The target is an Activator of Hsp90 ATPase-like protein from Alphaproteobacteria.

Target sequence: MINPSSNYAHSVTGLFDVPAEAAFSFMADPVALGQWSLGCMNTQPVNQTGIHSGHSLFDGAQGFFEIDTDSNRLIVDYRLGSLEHMVPRVSARVVPAEICGLGQQQCYVTLTAWRSSDMDDTRWHRLCAAHEAEIYLIKSQCEATYSKV

Starting nanobody binder, numbered sequentially along the chain: DVQLVESGGGLVQPGGSLRLSCAASGFTFSFRLMSWFRQAPGKEREFIGAIHAVFGITYYAVSEKGRFTISRDNSKNTLYLQMNSLRPEDTAVYYCAAGNYSSRLAYPSKYDYWGQGTLVTVSS

This is the structural model for those sequences.
């Protein structure tokens, strides 16, 4: 039996021309997320506890999310779902590029999703394709935002 | 060594205004989410609001909306809290904190660094 990694999880990595801390702050910003996440556009706060909502460009469905971060490990976890039930199925990891022998004004950003058991192949493949495009959107927006700082 | 130093606290009459400052050193200020908290005697530390590094977007506790304004000056590594229309219930020690955005902005455990606080007393 063969279980390709795309049946369980999907990861995409981009090399960003910004310092790791800048990319981490960008990935943690729930309003910025509404400009790059094709499945969760035009995000707005829902309550004072930091829940945000957005809508999918694919089907118009409203979704909700929370963000939790670990600033020491440069990890951004996205808990997704309904107001009553959010699960941490998407994560971003930022890695300073200098630990891989590259420059201090660069970093890697890896976006990972884990497939929920209720996702059929069409929805899962759509999510994977969206993340492949989104890493380029994130890179462009993050770098443009940093250049104005 | 990270330091956050609040200043500008003091005694002010009801209806008055006060501007608090928080001078930061020992970390890259311009990349950090900065936040204000306060703690009145006998109460838990209360979130006032935060300002994000990347877009400068501000988040406020609902109870403080409209009276308090958070701003930052990255060239001076300084966070500010402008407080207007002060009331006796605003009497507290005010703390600045540094962290990164999380949906749990009101949770003190999500902040990496804290100042020692500055006392604000609102009374006639």
């Amino acid at each position: 039996m063969i279980n390709p990694s795309s049946n369980y999880a999907h990861s995409v990595t981009g090399l960003f021309d910004v310092p790791a801390e800048a990319a981490f702050s960008f990935m943690a910003d729930p309003v910025a997320l509404g400009q790059w996440s094709l499945g969760c556009m035009n995000t707005q706060p829902v309550n004072q506890t930091g829940i945000h909502s957005g809508h999918s460009l694919f089907d118009g469905a409203q979704g909700f999310f929370e963000i939790d971060t670990d600033s020491n490990r440069l990890i951004v976890d996205y808990r997704l779902g309904s107001l009553e039930h959010m699960v941490p199925r998407v994560s971003a990891r930022v890695v300073p590029a200098e630990i891989c022998g590259l420059g201090q004004q660069q970093c890697y950003v890896t976006l990972t999703a884990w497939r929920s058991s209720d996702m059929d192949d069409t929805r899962w493949h759509r999510l994977c394709a969206a993340h492949e495009a989104e890493i380029y959107l994130i890179k462009s927006q993050c770098e443009a935002t940093y250049s104005k700082v | 060594d990270v330091q956050l130093v609040e200043s500008g606290g003091g005694l002010v009459q009801p209806g008055g205004s006060l501007r608090l400052s928080c001078a930061a050193s020992g970390f890259t200020f311009s990349f950090r989410l900065m936040s204000w908290f306060r703690q009145a005697p006998g109460k838990e530390r209360e979130f006032i609001g935060a300002i994000h590094a990347v877009f400068g977007i501000t988040y406020y506790a609902v109870s403080e909306k409209g009276r308090f304004t958070i701003s930052r000056d990255n060239s001076k590594n300084t966070l500010y809290l402008q407080m207007n229309s002060l009331r006796p219930e605003d009497t507290a020690v005010y703390y600045c904190a540094a962290g990164n955005y999380s949906s749990r902005l009101a949770y003190p455990s999500k902040y990496d660094y804290w100042g020692q606080g500055t006392l604000v007393t609102v009374s006639s």

All structures and outcomes here come from comparing computed models, and none is measured.

Is the binder with p.Asn100Tyr predicted to bind less well than the starting design?

Result: No, it is predicted to bind far better and becomes the incumbent, the best design so far. In CDR3, Asn100 touches target Phe24 and Ser71. Tyrosine keeps both, reaches target Ser25 and hydrogen-bonds to target Glu21, so its ring probably fills this site more fully. Binder Arg32 also gains a salt bridge to that glutamate.

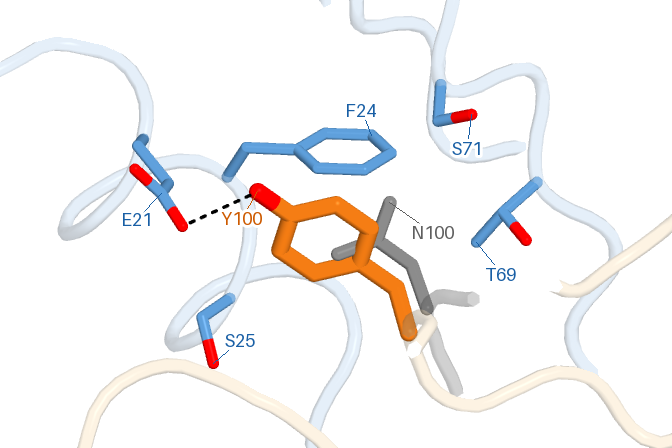
The p.Asn100Tyr change, with the old side chain gray, the new one orange, and target residues including Glu21, Phe24 and Ser71 blue. Here and below, any dashes link polar atoms that lie close in one sampled model; the description keeps to bonds found in a majority of the models.

Is p.Ile57Thr favourable or unfavourable for predicted binding?

Result: Favourable, and the change is carried forward. In CDR2, Ile57 only grazes target Val31, whereas threonine rests against it. The smaller side chain may sit more comfortably beside this helix.

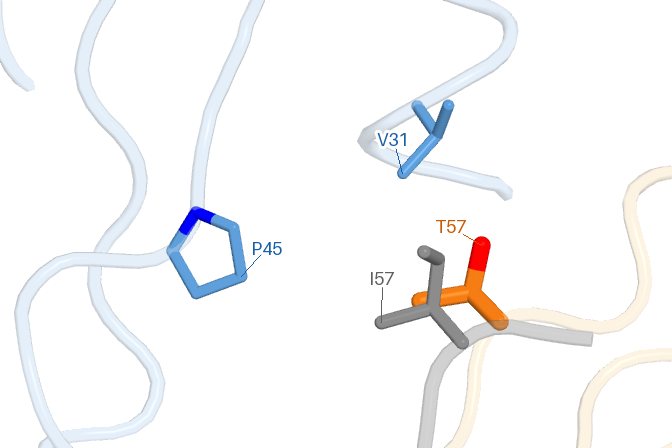
The p.Ile57Thr change beside target Val31 and Pro45.

What impact does p.Tyr59Ser/p.Tyr100Lys have on modelled binding strength?

Result: It decreases sharply, and the incumbent stays. Before the changes, Tyr59 in CDR2 lies against target His52, and binder Tyr100 covers the patch around target Phe24. The new design cannot be placed reliably on the target, so its contacts offer no explanation, and neither change can be blamed alone.

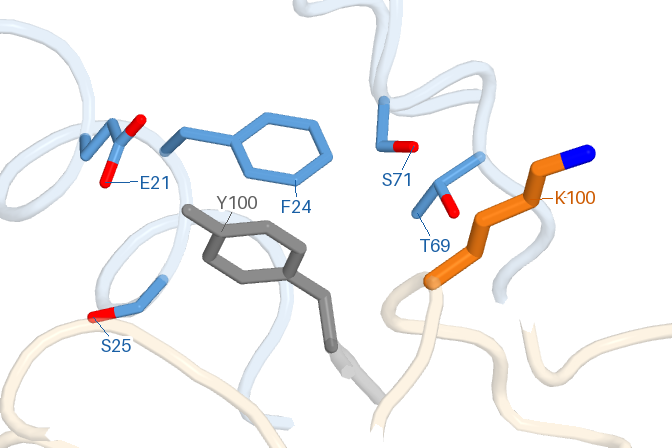
The p.Tyr100Lys change beside target Glu21, Phe24 and Ser71.

Can I order p.His52Ser/p.Phe55Ser without expecting to lose binding?

Result: Yes, binding is predicted to improve, and this design becomes the incumbent. In CDR2, binder His52 touches target Asp29, while binder Phe55 leans on target Val31 and Ala32. Both serines hydrogen-bond to Asp29, and Ser55 still touches Val31. Small hydroxyl groups plausibly suit this carboxylate, though the credit belongs to the pair.

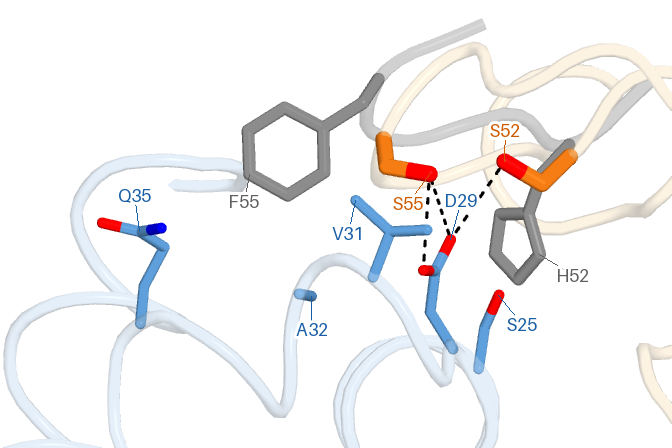
The p.His52Ser/p.Phe55Ser changes beside target Asp29, Val31 and Ala32.

Is p.Val54Ile/p.Ser103Gly a gain, a loss or neutral for predicted binding?

Result: Neutral, so neither change is kept. In CDR2, isoleucine retains valine's contacts with target Ser25, Phe26 and Asp29 and adds Thr145. In CDR3, glycine gives up serine's side-chain contacts but preserves a backbone hydrogen bond with target Ile67.

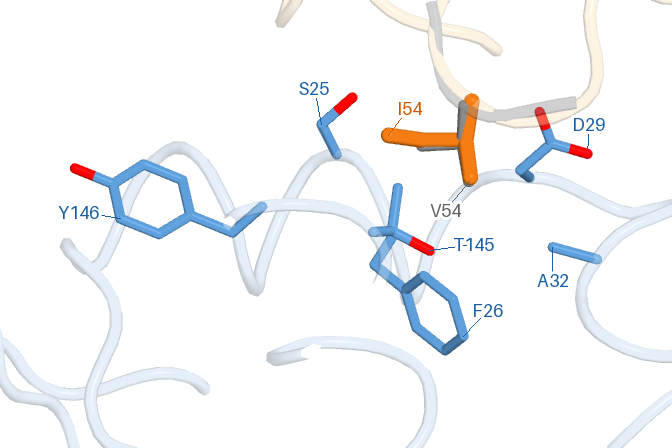
The p.Val54Ile change beside target Ser25, Phe26, Asp29 and Thr145.

Is p.Ser55Tyr expected to bind less well than the incumbent?

Result: No, about as well, and Ser55 stays. Tyrosine trades the hydrogen bonds to target Asp29 for contact with target Ala32, while still touching Val31. The added packing may compensate, or those bonds may matter little.

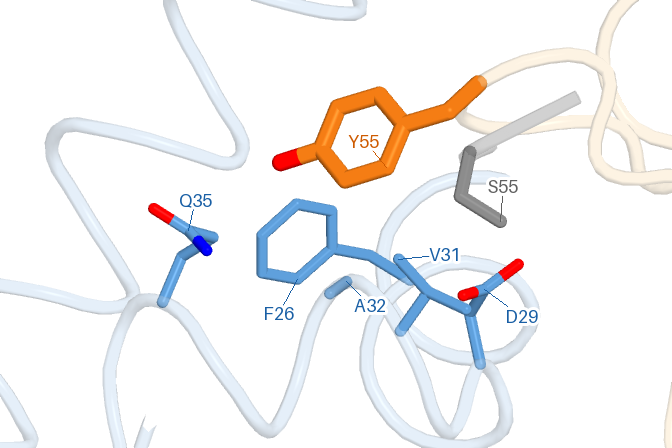
The p.Ser55Tyr change beside target Asp29, Val31 and Ala32.

Does p.Val54Lys look favourable or unfavourable for modelled binding?

Result: Unfavourable, so Val54 remains. Valine nestles against target Ser25, Phe26 and Asp29, but lysine reaches only target Thr145, and binder Ser52 loses its hydrogen bond to Asp29. A long, charged side chain seems ill suited to a spot that accepts valine or isoleucine.

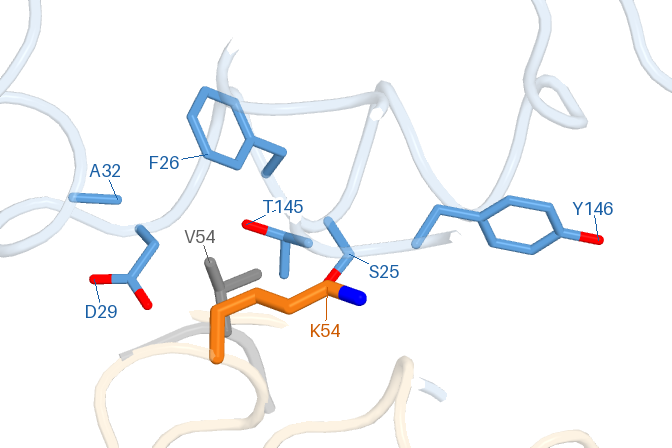
The p.Val54Lys change beside target Ser25, Phe26, Asp29 and Thr145.

How does p.Ser103Gln affect computed binding strength?

Result: It is essentially unaffected, and the incumbent stands. Serine hydrogen-bonds to the backbone of target Gly50 and Ile67. Glutamine loses those side-chain bonds but still touches target Glu66 and pairs its own backbone with Ile67, which may be enough.

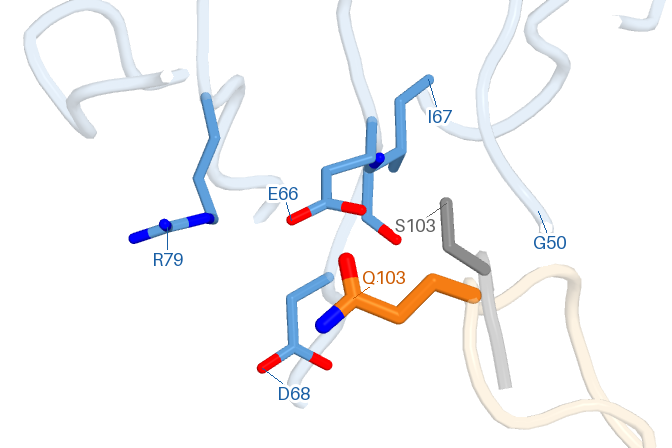
The p.Ser103Gln change beside target Gly50, Glu66 and Ile67.

Can I order p.Ser103Gly on its own without a predicted loss of binding?

Result: Yes, binding is expected to hold steady, though the change is not adopted. Of serine's contacts with target Gly50, Glu66 and Ile67, only the backbone pairing with Ile67 survives. The side chain therefore appears dispensable along this strand.

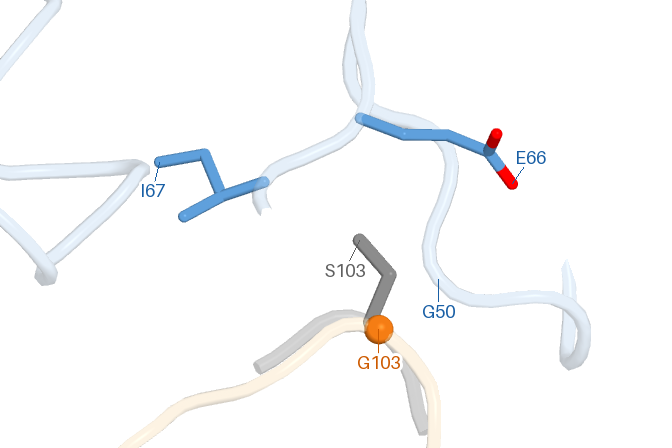
The p.Ser103Gly change beside target Gly50, Glu66 and Ile67.

Does p.Tyr101Leu count as a gain, a loss or neutral for modelled binding?

Result: A loss, and Tyr101 stays. This CDR3 tyrosine contacts target Ala28, Pro30, His52 and Ile67, and its backbone hydrogen-bonds to target Thr69. Leucine keeps only Pro30, and binder Ser103 loses touch with target Gly50. Leucine is probably too short to span the surface that the ring covers.

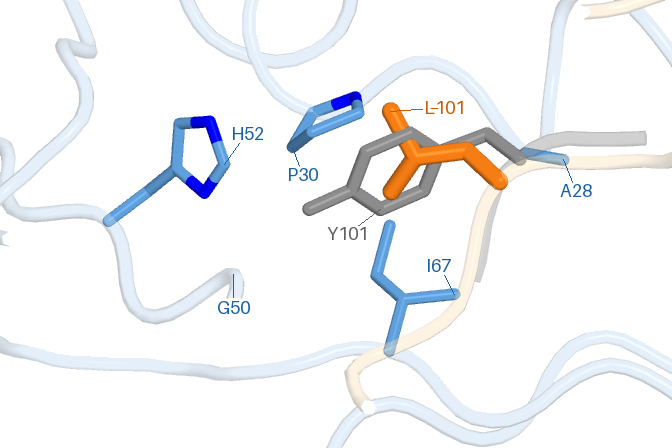
The p.Tyr101Leu change beside target Ala28, Pro30, His52 and Ile67.

Is p.Tyr59Phe/p.Tyr100Arg predicted to bind less well than the incumbent?

Result: Yes, far less well, and both changes are dropped. Phe59 still lies against target His52 but lacks tyrosine's hydrogen bond to it. Arg100 still touches target Phe24 and Ser71, and a salt bridge replaces tyrosine's hydrogen bond and packing with target Glu21. The missing hydroxyl at 59, the missing ring at 100, or both may be responsible.

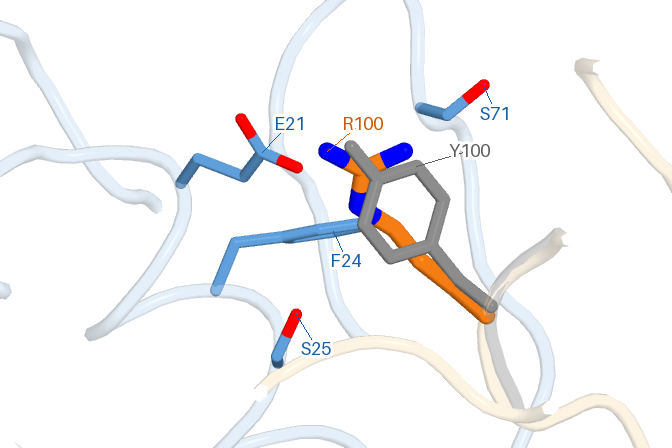
The p.Tyr100Arg change beside target Glu21, Phe24 and Ser71.

Is p.Phe31Leu/p.Ser103Thr favourable or unfavourable for computed binding?

Result: Neither; it looks neutral, and the incumbent holds. In CDR1, leucine loses phenylalanine's contact with target Pro19 but keeps Glu21, Ala22, Tyr146 and the backbone hydrogen bond to Ser25. Threonine reproduces serine's contacts at 103, so little differs at the interface.

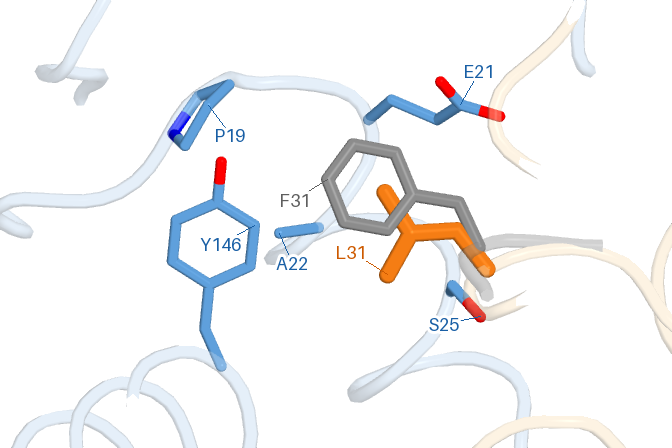
The p.Phe31Leu change beside target Pro19, Glu21, Ala22 and Tyr146.

What does p.Tyr59Arg/p.Tyr101Met do to predicted binding strength?

Result: It decreases, so both tyrosines stay. Arg59 leaves target His52 and hydrogen-bonds to the backbone of target Gln48. Met101 retains target Ala28, Pro30 and Thr69 but loses His52 and Ile67. Reduced coverage at 101 would fit the leucine result, although either change could contribute.

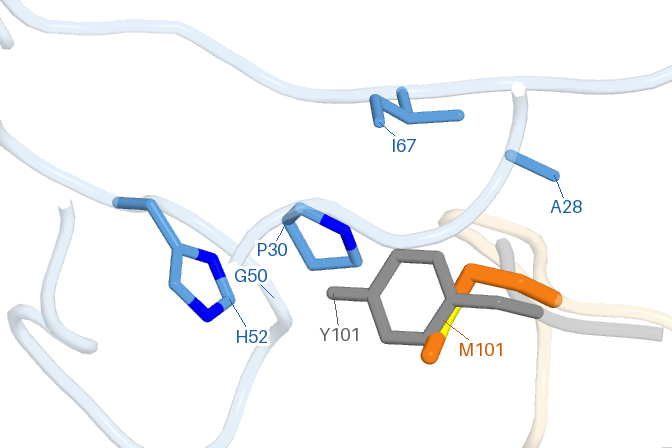
The p.Tyr101Met change beside target Ala28, Pro30, His52 and Ile67.

Can I order p.Tyr100Phe without expecting binding to suffer?

Result: Yes, predicted binding holds steady, and the incumbent keeps Tyr100. Phenylalanine loses the hydrogen bond to target Glu21 but still lies against target Glu21, Phe24 and Ser71, and adds Ser25. This suggests that the ring matters more than the hydroxyl.

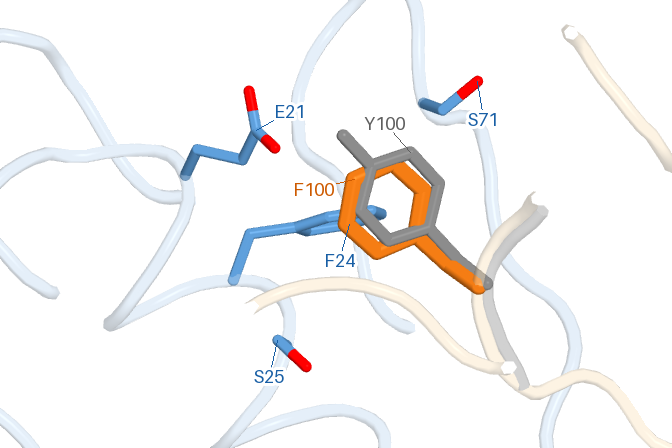
The p.Tyr100Phe change beside target Glu21, Phe24, Ser25 and Ser71.

Should p.Arg32Gly be labelled a gain, a loss or neutral for predicted binding?

Result: A large loss, and Arg32 is retained. This CDR1 arginine forms a salt bridge with target Glu21, whereas glycine merely brushes target Ser25. Losing the charge pair is a likely cause, though glycine may also loosen the loop.

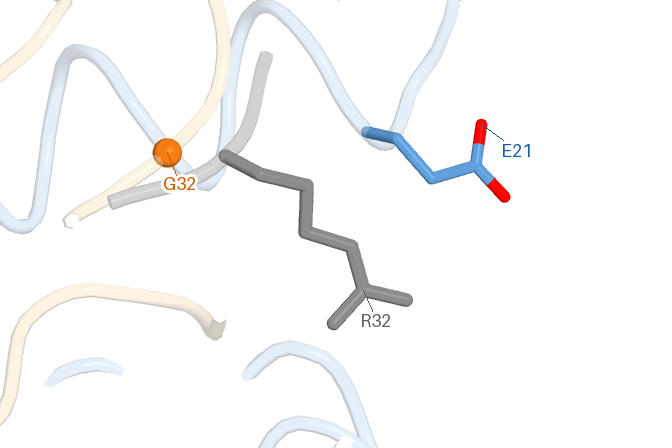
The p.Arg32Gly change beside target Glu21.

The best design overall carries p.His52Ser/p.Phe55Ser/p.Ile57Thr/p.Asn100Tyr. It is predicted to bind far better than the start, with a confidently modelled interface.

Final sequence: DVQLVESGGGLVQPGGSLRLSCAASGFTFSFRLMSWFRQAPGKEREFIGAISAVSGTTYYAVSEKGRFTISRDNSKNTLYLQMNSLRPEDTAVYYCAAGYYSSRLAYPSKYDYWGQGTLVTVSS

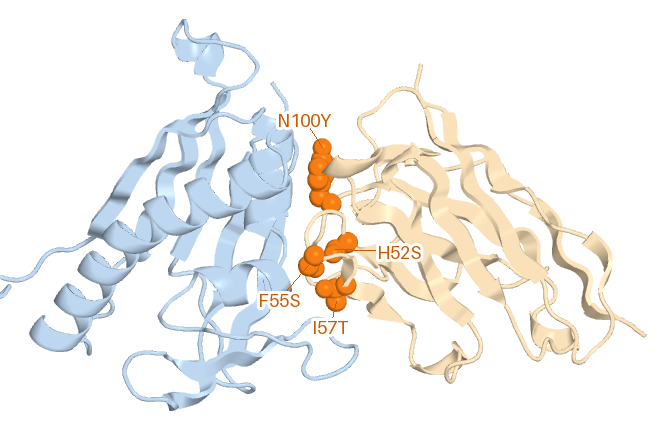
The final complex, with the target pale blue, the binder pale orange, and side chains that differ from the start as orange spheres.

Against this target, the predictions favour two aromatic residues in CDR3: tyrosine or phenylalanine at 100, over target Glu21, Phe24 and Ser71, and tyrosine at 101, spanning target Ala28, Pro30, His52 and Ile67. In CDR1, they favour arginine at 32 to pair with target Glu21. In CDR2, they favour serines at 52 and 55 near target Asp29, valine or isoleucine at 54, and threonine at 57 against target Val31. Tyrosine is the cautious choice at 59, which is never changed alone.

Binder position 103 tolerates varied side chains, all preserving its backbone bond to target Ile67, while 55 also accepts tyrosine and 31 appears to accept leucine. The predictions argue against glycine at 32, lysine at 54 and leucine at 101, and against replacing Tyr59 together with a positive charge at 100 or methionine at 101.